An arginine on one helix of the target offers a positive charge beside a surface of leucines, isoleucines and small glycines. The target is an Hpt domain-containing protein from Abyssibacter, possibly just one domain of it, and the binder is a 91-residue minibinder. All structures and binding outcomes here are computed; none is measured.

Target sequence: MNQQPACDLVALQELLGDASVVQEICRLFLSSSSEARAGMEHHAQTGDDRAFAREAHKLKGICGNVQAIRLRGICEELELSSESLPSRWTRLQPALDRELTLVRGLIKSTVGN

Starting binder: MSVEMKEFPDLPPSEEVKKAAEKYKKLFEENPTEEVVEKAIEEFEKLDEENDITINGPGEIDGKEVTIITQGDPIKNGALALLEIFRYKKQ

Co-folded model of the target and the binder:
């Protein structure tokens, strides 16, 4: 049974050693992921492939900070897939939103609302 | 037996990324201004094209604005390198 967590904040604390920095990375994740998700939706609607890929790339990076490996992989596919933008957005958006909800929930419990 | 440790190699930042991090650490120590941070962000954004760099910020810690620059691919190496933390007074 694979029990890969949605993210790993213990590993982040071990790397950084500074709880204030970890907490601020988590706060930035919440705001930046919300902005990136909204941007991806907008660019998918307008058909702007380059701007869409830029937002997916940004979300991919901040997922790496919190070791959200599954969410990061979805973002990478949204960024780099040769599939047309409407097709990959329709296919991947449900998984993106599911994983984003899981990661945001864990991060909110760590930083408080 | 250190089997799991050997399966996840530590990959230090490339020399290009280390050089930039040292450059801007020194520049910011000498002149802790938003202008220096903006120049650092610009250079790290260019390096990101090949180096998996993330610009985190601006945020706030203890009343100071912070920008946190990280590098890493947790899938490949299971680690994240902290490149820089810029802390300065808001304008």
């Amino acid at each position: 049974m694979n029990q890969q967590p949605a993210c790993d904040l213990v590993a982040l604390q071990e790397l950084l050693g500074d709880a204030s920095v970890v907490q601020e990375i988590c706060r930035l994740f919440l705001s930046s992921s919300s902005e990136a998700r909204a941007g991806m939706e907008h660019h998918a609607q307008t058909g702007d492939d380059r701007a869409f890929a830029r937002e997916a790339h940004k979300l991919k990076g901040i997922c790496g900070n919190v070791q959200a490996i599954r969410l990061r992989g979805i973002c990478e596919e949204l960024e780099l897939s040769s599939e047309s933008l409407p097709s990959r957005w329709t296919r991947l958006q449900p998984a993106l939103d599911r994983e984003l909800t899981l990661v945001r929930g864990l991060i909110k419990s760590t930083v408080g609302n | 037996m250190s089997v799991e440790m050997k399966e996840f190699p530590d990959l230090p930042p490339s020399e290009e990324v280390k050089k930039a991090a040292e450059k801007y650490k020194k520049l910011f120590e000498e002149n802790p201004t938003e202008e220096v941070v903006e120049k650092a962000i610009e250079e790290f954004e260019k390096l990101d094209e090949e180096n998996d760099i993330t610009i985190n910020g601006p945020g706030e810690i203890d009343g100071k604005e912070v920008t946190i620059i990280t590098q890493g691919d947790p899938i490949k190496n299971g680690a994240l390198a902290l490149l820089e933390i810029f802390r300065y007074k808001k304008q």

That arginine, target R72, initially forms salt bridges with binder D52 and D73. The binder's strands lie against target V21, I25 and I62, while binder N56 and T70 hydrogen-bond to target N65.

## Candidate 1

With N56Q and D73F, the binder is predicted to bind better than the start, and this becomes the running best. On strand 2, the longer Q56 keeps the hydrogen bond to target N65 and also reaches L28 and I62. Loop residue F73 gives up the salt bridge to target R72, and the pose shifts. The added packing may outweigh the lost charge pair, though neither mutation is tested alone.

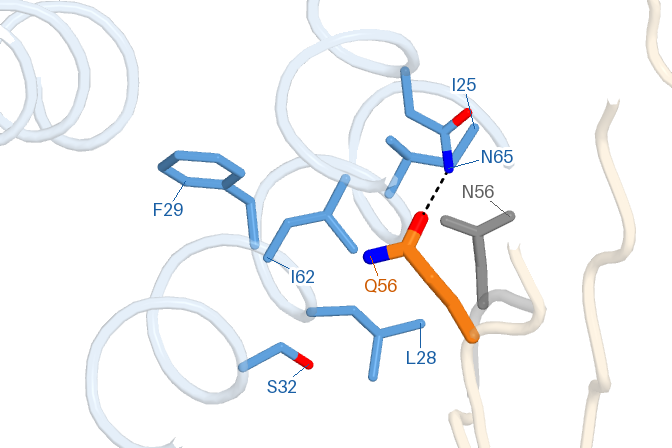
N56Q, with the old side chain gray, the new one orange, and target residues including L28, I62 and N65 blue. These views use one predicted model apiece and draw its polar contacts as dashes; the discussion ignores those that don't recur across predictions.

## Candidate 2

Adding K6R and E84M makes predicted affinity much higher, and both are carried forward. Where K6 has no stable contact, R6 on strand 1 rests against target L16 and hydrogen-bonds to its backbone. Position 84 makes no lasting contact either way. Arginine's reach is a plausible explanation, but the binder also repositions, so M84 could contribute indirectly.

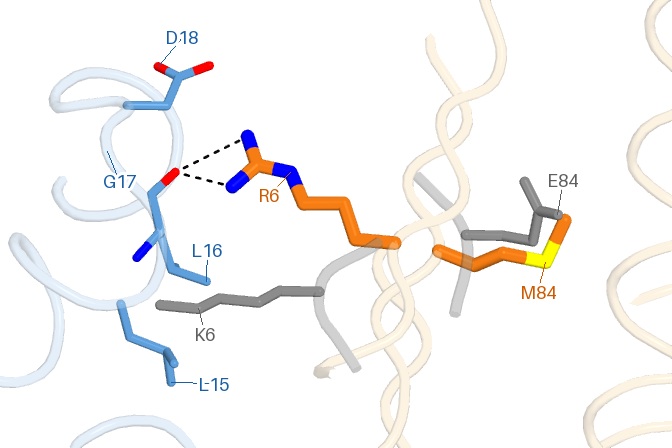
K6R and E84M near target L15, L16 and D18, with the old binder laid onto the new pose.

## Candidate 3

The pair D52Q and R87Y badly underperforms the running best in silico and is dropped. Beforehand, loop residue D52 pairs with target R72, and R87 on strand 5 with target D18. Neutral replacements cannot form these salt bridges, which may explain the loss, but the variant cannot be placed reliably on the target.

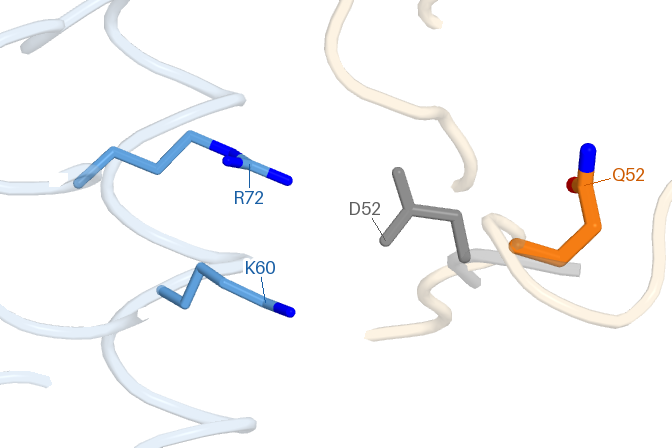
D52Q with target K60 and R72.

## Candidate 4

Together, R6Y, Q56G and N77I are expected to hurt binding greatly, so none is kept. No dependable complex emerges. The mutations replace the arginine bonded to target L16, the glutamine touching target L28, I62 and N65, and a loop asparagine bonded to target R72. Any of these losses could matter.

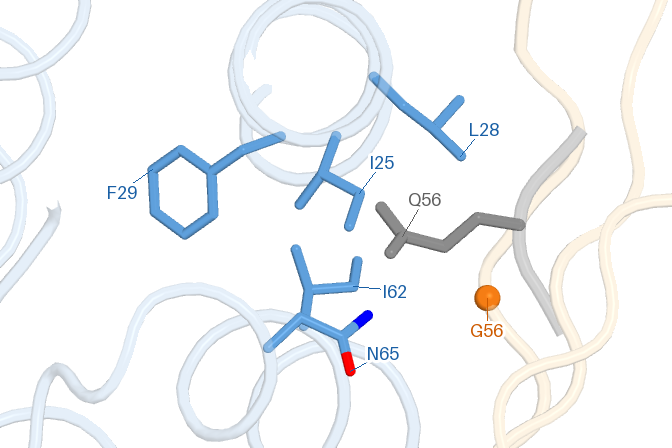
Q56G with target L28, I62 and N65.

## Candidate 5

Predicted affinity is far lower with F8I, D48E and E60D, and the running best stands. The smaller I8 loses target L15, E48 only grazes target H57 instead of hydrogen-bonding to it, and D60 loses a backbone hydrogen bond to target E24. The pose moves and contacts of binder R6, I61 and R87 go too, suggesting disruption well beyond the mutated sites.

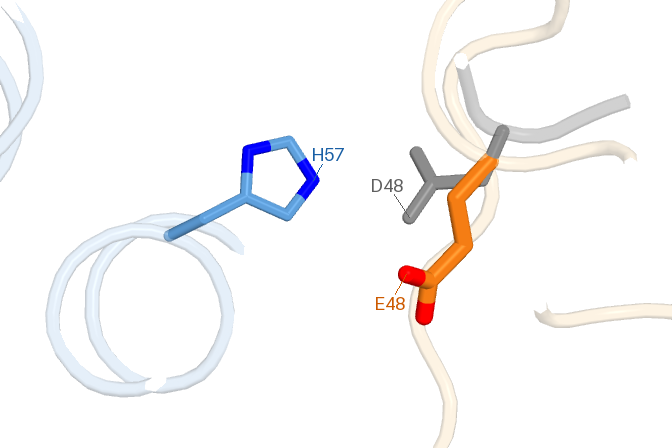
D48E beside target H57.

## Candidate 6

The combination of R6E, D48Y and E60R is predicted to bind much worse and is discarded. Its placement is too uncertain to read new contacts. The original residues hydrogen-bond to target L16, H57 and E24, respectively. One possible cost is that glutamate cannot replace arginine as a donor to the target backbone.

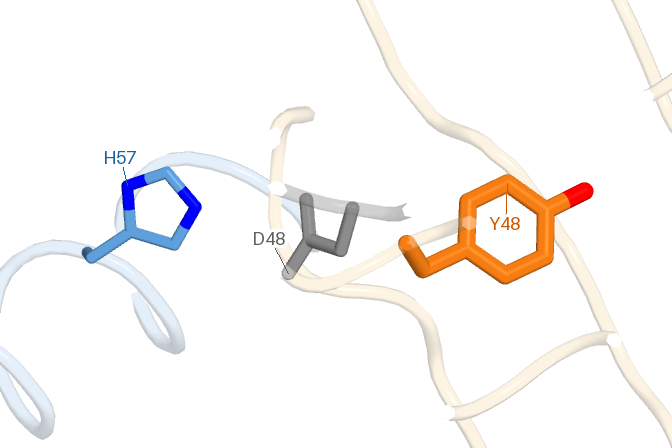
D48Y beside target H57.

## Candidate 7

A variant carrying D52Y, I68M and L80I underperforms by a wide margin in silico and is set aside. In the running best, D52 pairs with target R72, I68 brushes target I25 and L28, and L80 sits against target L15. Losing the charge or reshaping the hydrophobic contacts could be responsible, but there is no trustworthy pose to decide.

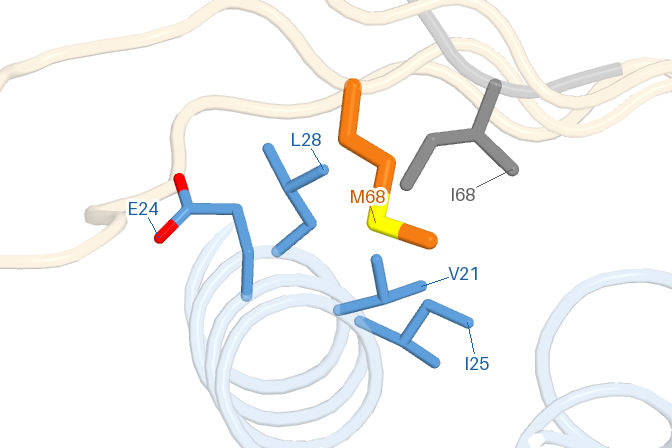
I68M near target E24, I25 and L28, with the variant laid onto the earlier design's pose.

## Candidate 8

With Q56M, G59E and F73D, the binder outperforms the running best in silico and replaces it. M56 trades a hydrogen bond for packing against target I25, L28, F29, I62 and N65, a mostly hydrophobic patch that plausibly suits flexible, nonpolar methionine. On strand 3, E59 hydrogen-bonds to target S31, where glycine made only glancing contacts. D73 restores the salt bridge to target R72.

The pose also adjusts: the backbone of binder G57 bonds to target S32, and binder I61 leaves target S20 and V21 for R27. In this design, binder R87 pairs with target E24. Credit belongs to the mutations as a set.

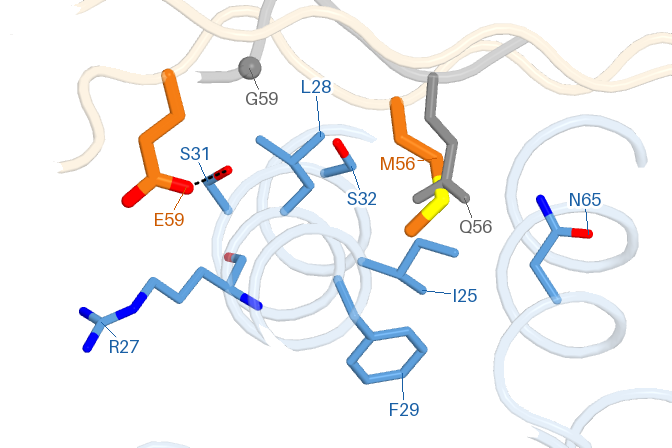
Q56M and G59E with target I25, L28, F29, S31 and N65.

## Candidate 9

Introducing E59M and I75V lowers predicted affinity sharply, and neither is retained. M59 touches target L28 and S31 but loses the hydrogen bond. Loop residue I75 spans target G64, Q67, I69 and R72, whereas the shorter valine reaches only R72. The new packing at 59 apparently fails to offset these losses.

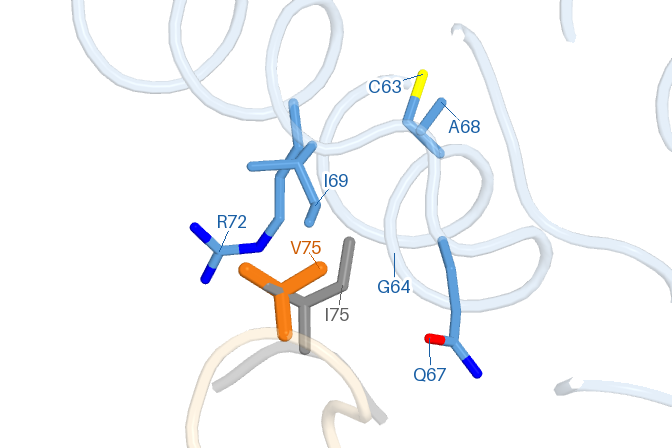
I75V with target G64, Q67, I69 and R72.

## Candidate 10

M56E, E59I and R87K are jointly expected to hurt binding severely, leaving the running best unchanged. E56 loses target I25, F29 and N65, and a charge among nonpolar side chains is probably costly. I59 cannot hydrogen-bond to target S31 through its side chain. K87 preserves the salt bridge to target E24, making it the least likely cause.

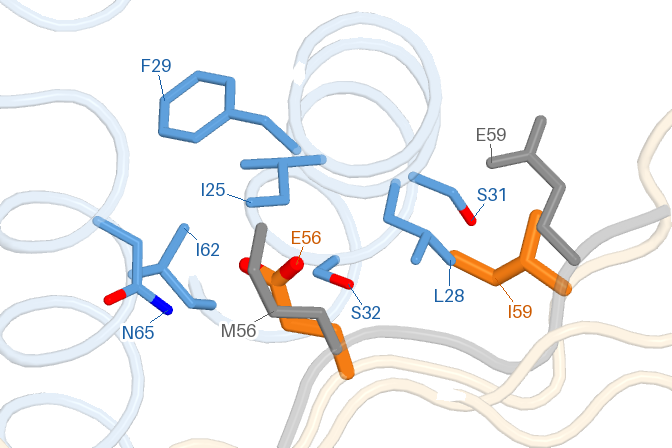
M56E and E59I with target L28, S31, S32 and I62.

## Candidate 11

The binder with M56W and P74T is predicted to bind far worse and is not kept. W56 touches the same target residues as methionine. In the loop, T74 exchanges proline's packing on target L15, G64 and N65 for hydrogen bonds to G64 and Q67, while binder E59 loses its bond to target S31. The contacts do not readily explain so large a drop; tryptophan's bulk or a looser loop might.

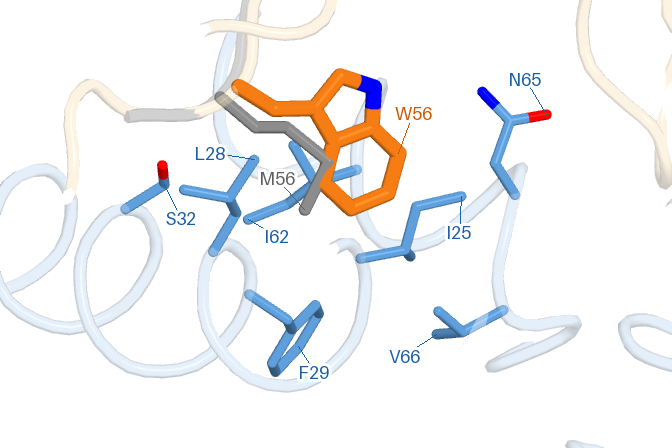
M56W with target I25, L28, F29, I62 and N65.

## Candidate 12

Predicted affinity is much lower after F8G, I55R and R87E, so all are dropped. G8 loses the ring that lay against target L16. R55 brings a positive charge near target K58, and E87 turns a salt bridge with target E24 into a meeting of negative charges. Repulsion and lost packing probably both contribute.

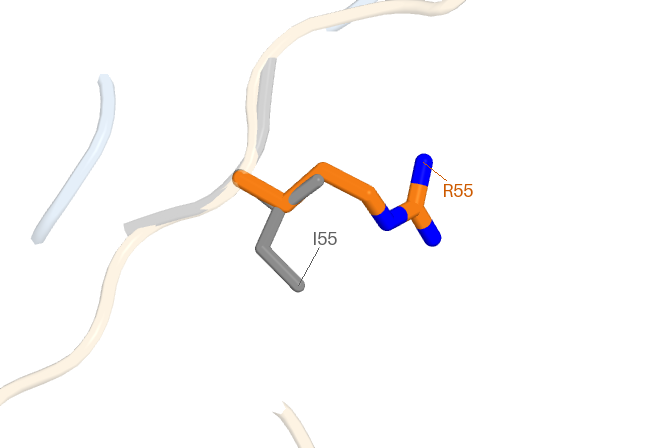
I55R, with no target residue near enough to be drawn.

## Candidate 13

D48E with I55V leaves predicted affinity about the same, and the running best stays. On helix 2, E48 loses the hydrogen bond to target H57, while V55, like isoleucine, only skims target I62. That bond therefore seems dispensable here, which hints that D48E is not the main problem in candidate 5, although the backgrounds differ.

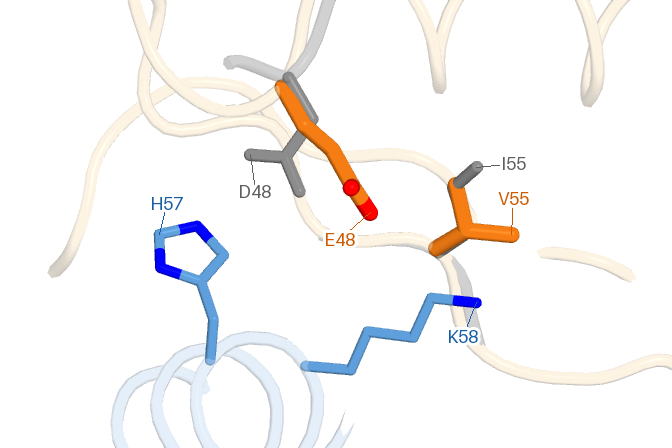
D48E and I55V with target H57 and K58.

## Candidate 14

The set E49R, I68K and I75V strongly underperforms in silico and is discarded. Position 49 has no stable contact before or after. On strand 4, K68 keeps target L28 but loses E24 and I25, and V75 disengages as the pose shifts. A charge beside hydrophobic residues and a shortened loop side chain are both plausible causes.

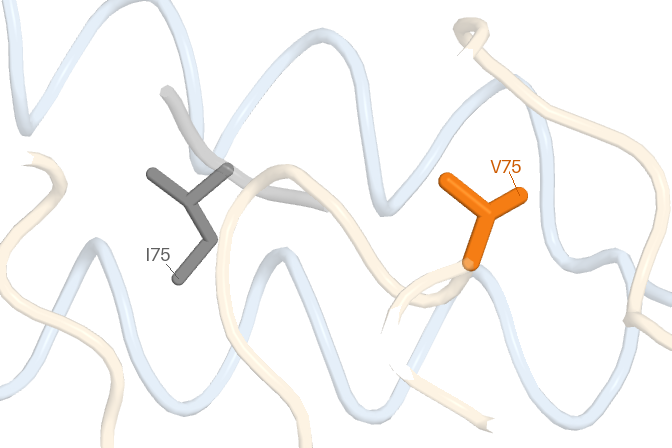
I75V, with the old binder laid onto the new pose and no target residue near enough to be drawn.

## Candidate 15

Combining I75H and I85F is expected to hurt binding considerably, and neither goes forward. Of isoleucine's target partners, H75 retains only I69. F85 on strand 5 still touches target V21, while binder E59 loses its bond to target S31. Histidine's flat, polar ring may fit poorly, though the larger F85 could share the blame.

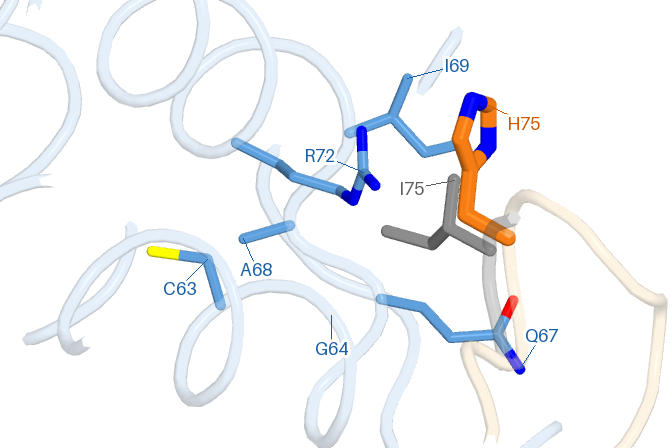
I75H with target G64, Q67, I69 and R72.

## Candidate 16

With R6H, I75L and L83Y, the binder is predicted to bind worse, and the running best holds. L75 keeps isoleucine's partners, and Y83 sits more fully against target L16 and V21 than leucine does. H6, however, loses the hydrogen bond to the backbone of target L16. This fits a useful role for R6 without isolating it.

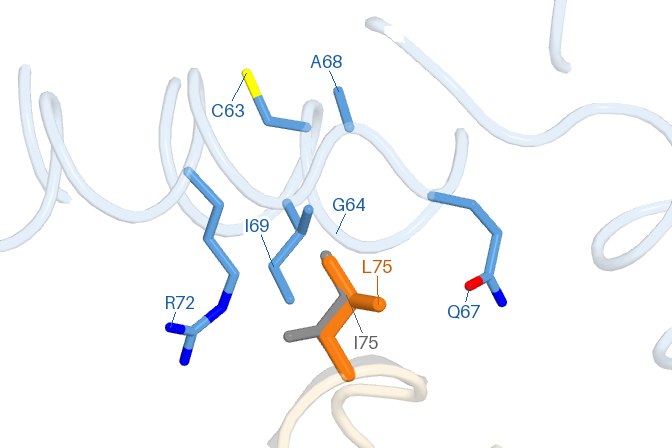
I75L with target G64, Q67, I69 and R72.

## Final design

Candidate 8 is the overall best, with predicted affinity far higher than the start. It carries K6R, N56M, G59E and E84M, with position 73 back at its original aspartate, and its modelled interface is confident.

Final binder: MSVEMREFPDLPPSEEVKKAAEKYKKLFEENPTEEVVEKAIEEFEKLDEENDITIMGPEEIDGKEVTIITQGDPIKNGALALLMIFRYKKQ

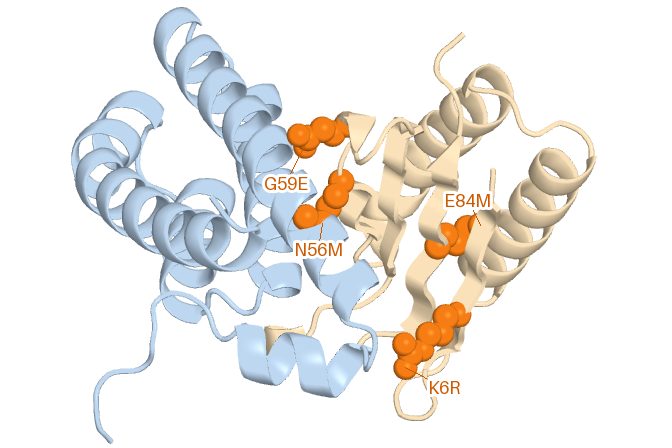
The final complex, with the target pale blue, the binder pale orange and side chains that differ from the start as orange spheres.

## What the target wants

Because mutations always come in groups, these preferences are inferences. The predictions favor a flexible hydrophobic residue, methionine, at binder position 56 against target I25, L28, F29 and I62, supported by binder I61 and I68. At binder position 75, they favor an aliphatic side chain long enough to span target G64 to R72, with proline beside it at 74.

Around this core, they favor binder R6 and F8 at target L16, a hydrogen-bonding E59 at target S31, and a positive residue at binder position 87 opposite target E24. Aspartate at binder position 73 complements target R72, though an improvement occurs without it, and both candidates that replace binder D52 fare poorly.

The changes to avoid, by these predictions, are charges at binder positions 56 and 68, short or polar residues at 75, loss of the arginine at 6 or the ring at 8, and like charges facing target E24 or K58.